# A helical minibinder against a Bastillevirinae DUF5405 protein

Target, a DUF5405 domain-containing protein from Bastillevirinae: MNIQLNENYKLTSDQHNVILNRKNKKKEDNPNTEDTYSAIAFYPNLEQACNGLIDKEIRLSEATSIEQLVNDMTKLKDEIVVAIKESGGK

Starting binder, 72 residues: SDIDEIVAEAVKGWINFGLGFISVRTAIDDLRELEKEADKFDDEEEKREGKEAVRYLLKKVIEADRERRESS

Predicted complex (target, then binder):
């Protein structure tokens, strides 16, 4: 499994886990370096991995109103839906 | 705060409904339970904020379900 969810996150898998990966920040003195990712959490299935990311993003949000928070999280949801659909025939 | 947890759970419910992980009925039932949980808080301002957040998300779930049924 290798599903790019959005610019910052992708899902990978091993024999037992779905792995949430987060894009590492690049230093400005290496502009041509390929993006790298770090595994930040392990889940038993896709649904739990998606919920893990959602919970993390809610807690990290700097939104100042419920409307802004909901809009931000709905954008993330739309990205997940598209990403899974584009990979879901596999 | 405890009210922040209620808001977080309400938003998760909305997203899980949008992902298809839960049904519209489950999403509505969960949100109504969260509204009851918010009503148990002592602080009136926190109580109001939590209930408003949950009701906003109830409206969004109901509207999204209606749009899905009426889209063509």
């Amino acid at each position: 499994m290798n599903i790019q969810l959005n610019e910052n996150y992708k899902l990978t898998s091993d024999q037992h886990n779905v792995i949430l990966n987060r894009k590492n920040k690049k230093k400005e003195d290496n502009p041509n370096t390929e993006d790298t990712y770090s595994a930040i959490a392990f889940y038993p299935n896709l649904e739990q991995a998606c919920n893990g990311l959602i919970d993390k993003e809610i807690r990290l949000s700097e939104a100042t109103s419920i409307e802004q928070l909901v809009n931000d999280m709905t954008k993330l949801k739309d990205e997940i839906v598209v990403a899974i659909k584009e990979s879901g025939g596999k | 705060s405890d009210i922040d947890e209620i808001v977080a759970e309400a938003v998760k419910g909305w997203i899980n409904f949008g992902l298809g992980f839960i049904s519209v009925r489950t999403a509505i039932d969960d949100l109504r339970e969260l509204e009851k949980e918010a009503d148990k808080f002592d602080d009136e301002e926190e109580k109001r904020e939590g209930k408003e957040a949950v009701r906003y998300l109830l409206k969004k779930v109901i509207e999204a379900d209606r749009e899905r049924r009426e889209s063509s």

The site is a helical surface of the target running from Glu47 to Val81. The binder's first helix lies against it, Phe21 reaches in from the following loop, and the third helix covers the target's Ile66, Glu67 and Val70. All structures and outcomes here are computed, and none has been measured.

Each step makes swaps in the parent sequence, the best binder so far, and is judged against it. Swapped residues always belong to the binder, and the partners they contact belong to the target.

## p.Leu19Phe/p.Phe21Met/p.Leu57Ala

Leu19 in the first helix rests on the target's Lys77 and Ile80, Phe21 on Glu47 and Cys50, and Leu57 in the third helix on Val70. Computed binding goes down sharply. Phe19 additionally reaches Cys50, Ile54 and Val81, but Met21 trades Cys50 for Asn51, and Ala57 has no steady partner. The binder's Asn16 also loses its hydrogen bond to Asn51. These losses may outweigh the wider reach of Phe19.

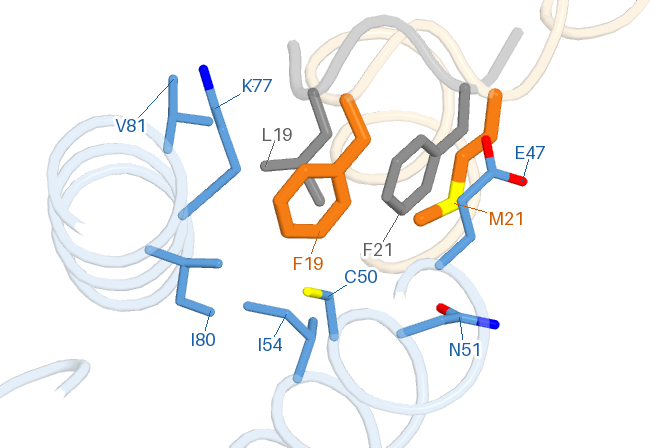
Swaps p.Leu19Phe/p.Phe21Met near target Glu47, Cys50, Asn51, Ile54, Lys77, Ile80 and Val81, with old side chains gray, new ones orange and target residues blue. The close-ups each come from a single predicted structure, whose polar contacts are dashed; a bond that most other predictions lack is treated as absent in the text.

## p.Leu19Gln/p.Tyr56Glu/p.Leu57Ala

Leu19 and Leu57 are swapped together with Tyr56, which lies against the target's Glu67 and Val70. The modelled interface deteriorates severely, and no reliable binding arrangement emerges. Removing nonpolar surface from both helices is a plausible cause, as is placing an acid near Glu67.

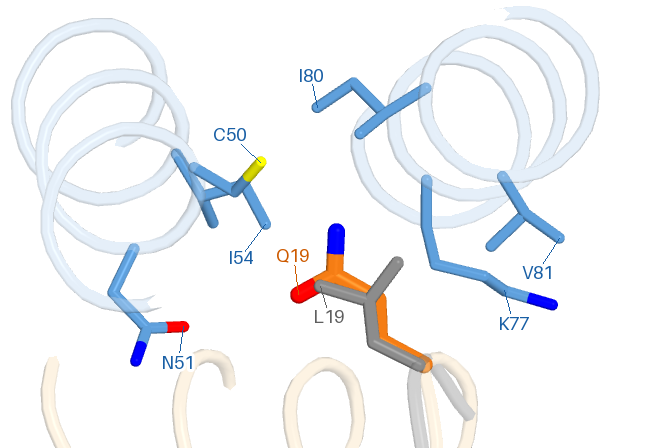
Swap p.Leu19Gln with target Cys50, Asn51, Ile54, Lys77, Ile80 and Val81.

## p.Asp4Ile

Asp4, early in the first helix, has no lasting contact with the target. The swap is predicted to weaken binding greatly. Ile4 finds no partner either, so the contacts do not explain the result.

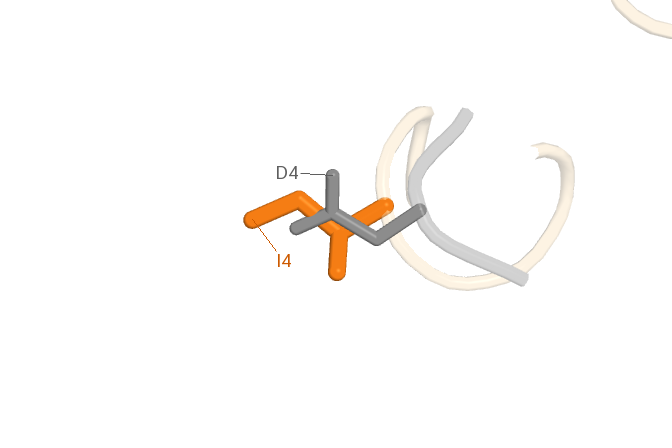
Swap p.Asp4Ile, with no target residue near enough to draw.

## p.Gly18Ala

Gly18, late in the first helix, only grazes the target's Lys77 and Val81. Computed binding goes down steeply. The added methyl group settles against Lys77, and nothing in the contacts accounts for so large a penalty.

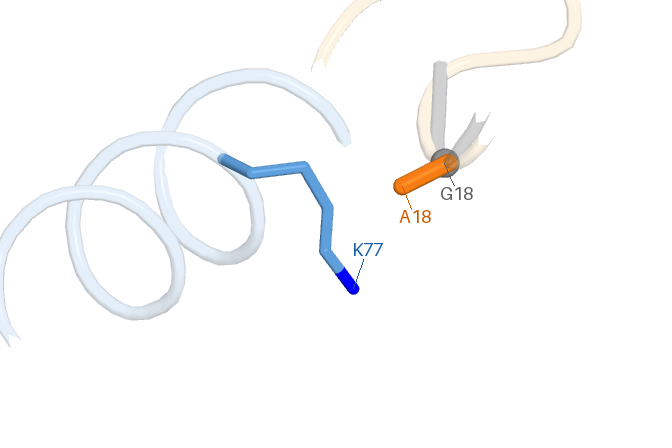
Swap p.Gly18Ala beside target Lys77.

## p.Ala8Asn/p.Ile15Val/p.Tyr56Trp

Ala8 brushes the target's Ile58, Ile15 sits among Ile54, Met73 and Lys77, and Tyr56 covers Glu67 and Val70. Together the swaps are predicted to diminish binding considerably. Val15 and Trp56 keep the same partners, while Asn8 presses on Ile58. The shorter valine may fill its space less well, or the polar amide may suit Ile58 poorly, but the effects cannot be separated.

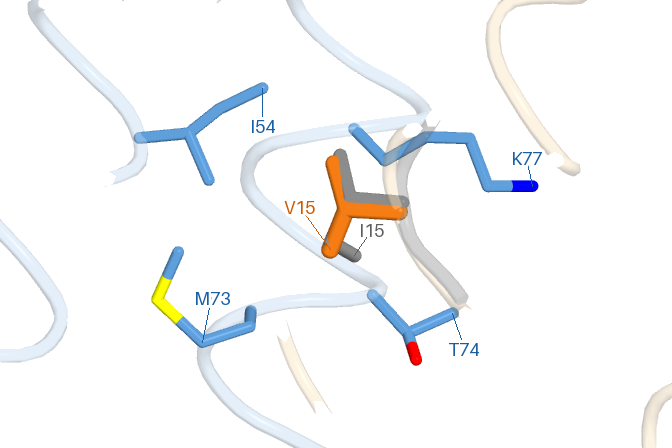
Swap p.Ile15Val among target Ile54, Met73, Thr74 and Lys77.

## p.Glu5Trp/p.Trp14Leu/p.Gly18Tyr

In the first helix, Glu5 skims the target's Arg59, Trp14 hydrogen-bonds to Thr74, and Gly18 lies just within reach of Lys77 and Val81. The modelled interface deteriorates markedly. Trp5 has no steady partner, Leu14 rests on Val70 and Tyr18 on Lys77, while the binder's Lys60 leaves Val70. Losing the aromatic ring at 14 or the acid near Arg59 could contribute.

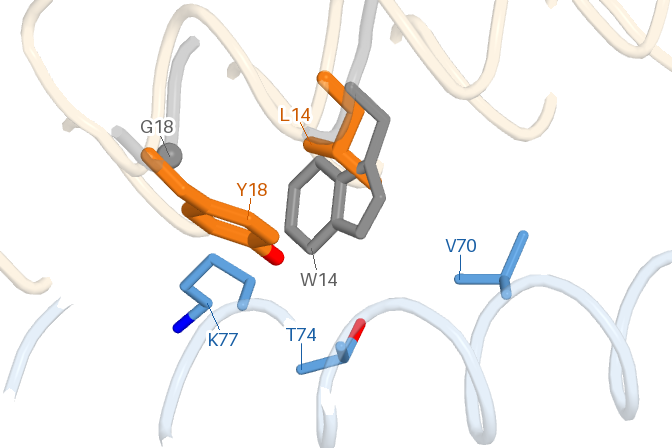
Swaps p.Gly18Tyr/p.Trp14Leu with target Val70, Thr74 and Lys77.

## p.Trp14Tyr/p.Lys51Leu/p.Leu57Ile

Trp14 bonds to the target's Thr74 and Leu57 leans on Val70, while Lys51 in the third helix has no steady partner. Computed binding goes up, and this variant becomes the parent sequence. Tyr14 lies on Val70 without the hydrogen bond, Ile57 spans Ile66 and Val70, and Leu51 stays out of steady contact. The binder's Lys60 leaves Val70. Better coverage of this nonpolar patch is a likely reason, although no single swap can claim the gain.

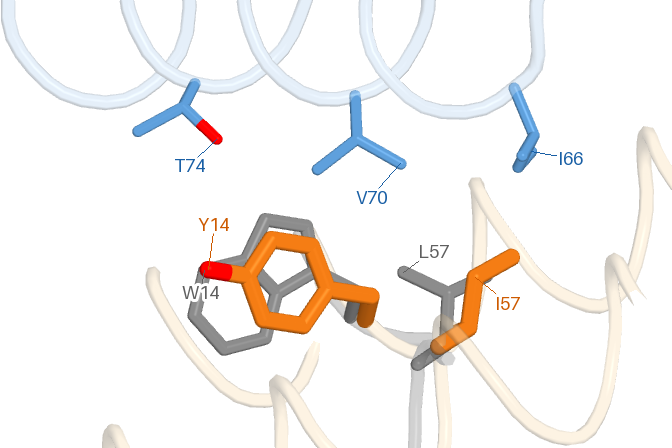
Swaps p.Leu57Ile/p.Trp14Tyr with target Ile66, Val70 and Thr74.

## p.Val7Phe/p.Gly18Leu/p.Ile57Met

Val7 in the first helix is at the fringe of the target's Ile66, Gly18 grazes Lys77, and Ile57 spans Ile66 and Val70. Computed binding stays about level, and the parent is kept. Phe7 remains marginal, Leu18 meets Lys77, and Met57 retains both partners. The binder's Lys12 shifts from Asn51 to a salt bridge with Asp55, while Leu19 loses Ile80 and Tyr56 loses Val70, so gains and losses may cancel. Since leucine is accommodated at 18 here, simple lack of room is an unlikely explanation for the alanine result.

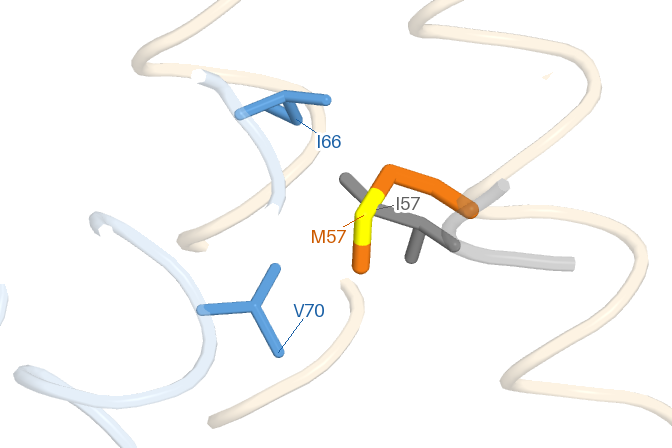
Swap p.Ile57Met against target Ile66 and Val70.

## p.Lys12Thr

In the parent's first helix, Lys12 lies against the target's Asn51. The swap is predicted to weaken binding. Thr12 makes only glancing contact with Ile54 and Ile58. It probably lacks the reach of lysine, and it has no positive charge to offer the nearby Asp55.

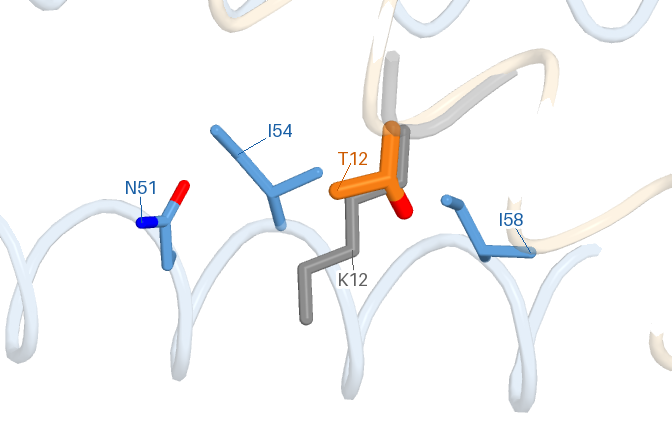
Swap p.Lys12Thr near target Asn51, Ile54 and Ile58.

## p.Lys12Val

The same lysine, resting on the target's Asn51, is exchanged for valine. Computed binding goes down by a wide margin, even though the binder's Tyr14 gains a hydrogen bond to Thr74. Val12 merely brushes Asn51, Ile54, Asp55 and Ile58. As with threonine, a short, branched, uncharged side chain seems a poor match for this partly polar edge.

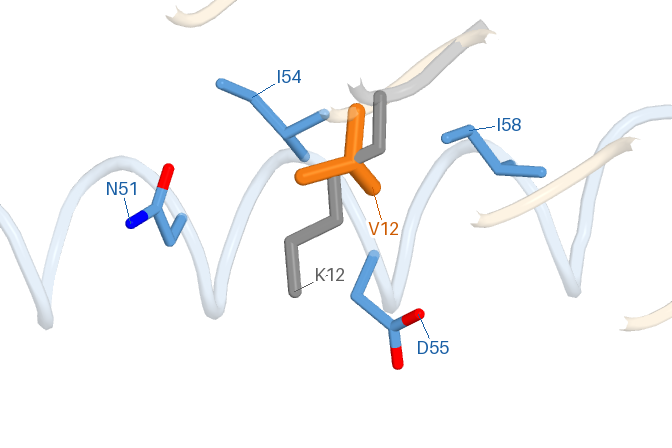
Swap p.Lys12Val near target Asn51, Ile54, Asp55 and Ile58.

## p.Ala8Gly/p.Leu19Phe/p.Tyr56Gln

Ala8 skims the target's Ile58, Leu19 meets Lys77 and Ile80, and Tyr56 now covers Ile66, Glu67 and Val70. The modelled interface deteriorates badly. Phe19 again extends to Cys50, Ile54 and Val81, but Gln56 leaves Val70 and hardly reaches its other partners. Gly8 stays marginal, and the binder's Lys12 loses Asn51. Likely costs include the missing ring at 56 and glycine's tendency to loosen a helix.

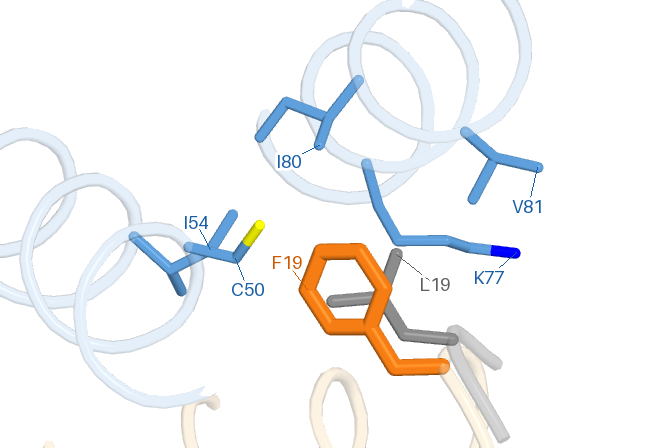
Swap p.Leu19Phe among target Cys50, Ile54, Lys77, Ile80 and Val81.

## p.Ala8Ser/p.Phe21Tyr/p.Lys60Ala

Ala8 lies lightly on the target's Ile58 and Phe21 sits on Glu47 and Cys50, while Lys60 in the third helix has no steady partner. These swaps are predicted to diminish binding substantially. Ser8 gains a hydrogen bond to Asp55, and Ala60 remains unengaged. Tyr21 loses Cys50, and the bond from the binder's Asn16 to Asn51 disappears. The extra hydroxyl may keep the loop's ring from seating as before.

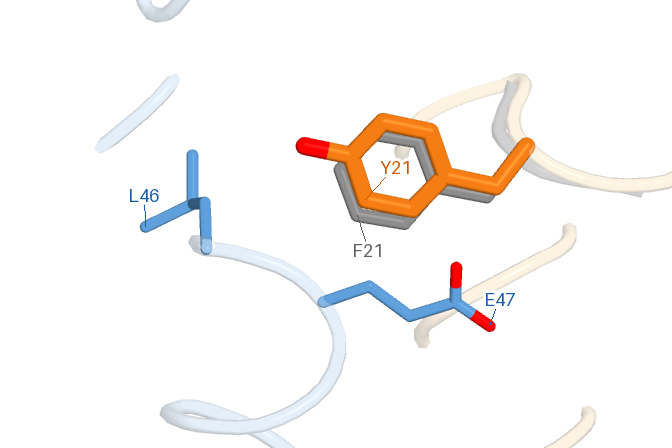
Swap p.Phe21Tyr near target Leu46 and Glu47, with the old binder overlaid on the new pose.

## p.Ala8Thr/p.Lys12Glu/p.Phe21Gln

Ala8 borders the target's Ile58, Lys12 meets Asn51, and Phe21 covers Glu47 and Cys50. Computed binding goes down heavily. Thr8 rests on Ile58, and Glu12 contacts Ile58 and Asp55, bringing like charges together. Gln21 gives up Cys50 and hydrogen-bonds to Asn51, while the binder's Asn16 loses that bond and Leu19 loses Ile80. Repulsion and reduced nonpolar contact probably both contribute.

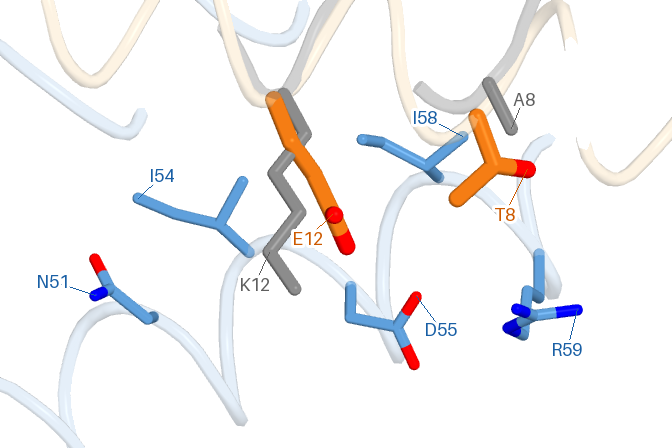
Swaps p.Lys12Glu/p.Ala8Thr with target Asn51, Ile54, Asp55, Ile58 and Arg59.

## p.Lys12His/p.Phe21Ala/p.Ile57Lys

Lys12 touches the target's Asn51, Phe21 touches Glu47 and Cys50, and Ile57 touches Ile66 and Val70. The combination is predicted to weaken binding drastically, leaving no dependable model of the complex. Removing the loop's ring while putting a charge against a nonpolar patch could undermine both ends of the interface.

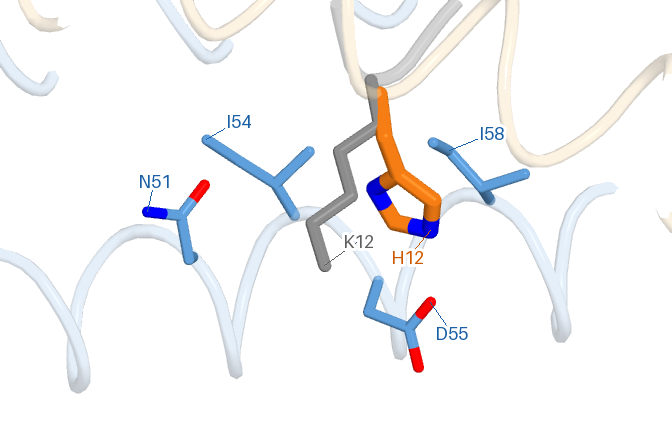
Swap p.Lys12His near target Asn51, Ile54, Asp55 and Ile58, with the variant overlaid on the earlier design's pose.

## p.Tyr14Phe

Tyr14 lies on the target's Val70, and this swap removes only its hydroxyl. Computed binding is essentially unchanged, so the parent stays. Phe14 keeps the Val70 contact, suggesting that the ring does most of the work in this setting.

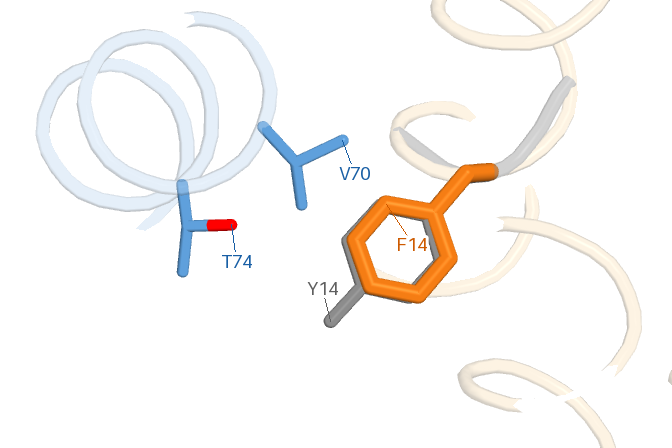
Swap p.Tyr14Phe beside target Val70 and Thr74.

## p.Ile15Met

Ile15 sits among the target's Ile54, Met73 and Lys77. The swap is predicted to boost binding and is carried forward into the parent sequence. Met15 keeps those partners and also reaches Leu76, probably because its longer, flexible chain extends further between the target's helices. The binder's Lys12 also gains a salt bridge to Asp55 and Tyr14 a hydrogen bond to Thr74, so part of the benefit may be indirect.

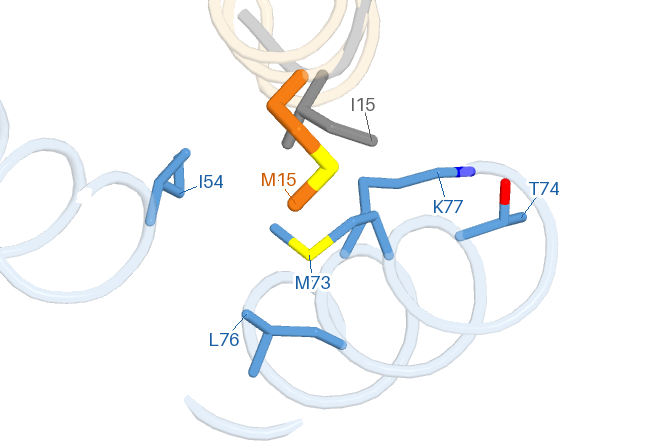
Swap p.Ile15Met among target Ile54, Met73, Thr74, Leu76 and Lys77.

## p.Glu70Ala

The binder's Glu70, at the end of the third helix, makes no steady target contact. Computed binding holds about even, and the parent is retained. Ala70 is equally unengaged, as fits a position away from the interface.

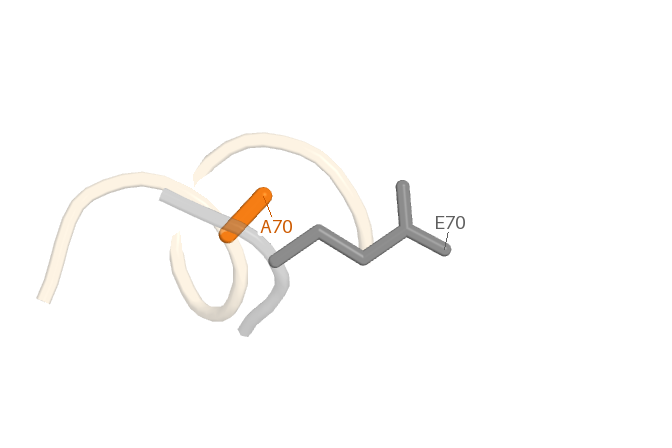
Swap p.Glu70Ala, with no target residue within drawing range.

## p.Val11Ala/p.Lys12Leu/p.Leu19Val

Val11 in the first helix nestles against the target's Ile58, Leu69 and Met73. Lys12 meets Asn51 and pairs with Asp55, and Leu19 rests on Lys77 and Ile80. The modelled interface deteriorates greatly. Ala11 keeps only Ile58, Leu12 trades its polar partners for Ile54, and Val19 adds Val81. A gap beside Leu69 and Met73 and the lost salt bridge are plausible causes.

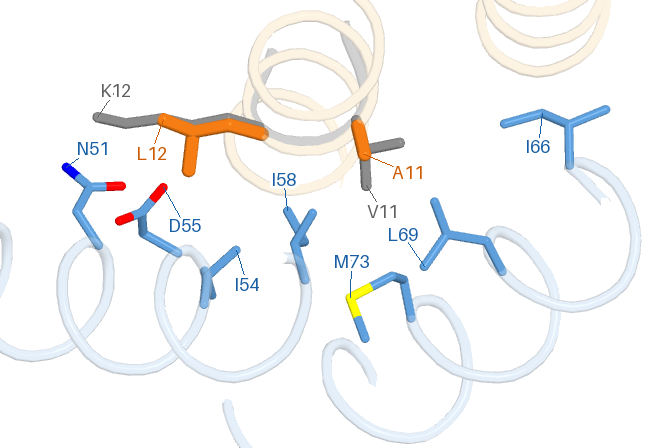
Swaps p.Lys12Leu/p.Val11Ala with target Asn51, Ile54, Asp55, Ile58, Ile66, Leu69 and Met73.

## The resulting design and the target's preferences

The best design carries p.Trp14Tyr/p.Ile15Met/p.Lys51Leu/p.Leu57Ile. It is predicted to bind better than the starting binder, and its interface is modelled with confidence.

Final sequence: SDIDEIVAEAVKGYMNFGLGFISVRTAIDDLRELEKEADKFDDEEEKREGLEAVRYILKKVIEADRERRESS

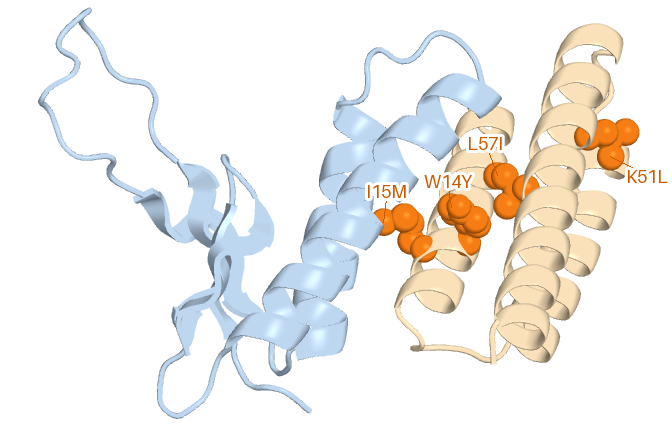
The whole final complex, with the target pale blue, the binder pale orange and side chains that differ from the start as orange spheres.

The predictions favor a nonpolar center on the binder's first helix. Val11 covers the target's Ile58, Leu69 and Met73, Met15 reaches to Leu76, and Leu19 rests on Lys77 and Ile80. Methionine at 15 is the only gain traced to a single swap. At 14, either tyrosine or phenylalanine suits Val70. On the third helix, Ala53, an aromatic Tyr56 and a nonpolar residue at 57, isoleucine or possibly methionine, cover the patch around Ile66 and Val70.

At the polar edge, the models favor a long, positive Lys12 beside the target's Asn51 and Asp55, with Asn16 bonded to Asn51 and Phe21 seated on Glu47 and Cys50. They disfavor short, branched side chains at 12. Combinations that put an acid at 12, shrink 11, alter 19 or 21, or make 56 or 57 polar also fare poorly, though individual blame is uncertain. Asp4 and Gly18 are safest left alone, since single swaps at each carry large predicted penalties that the contacts do not explain.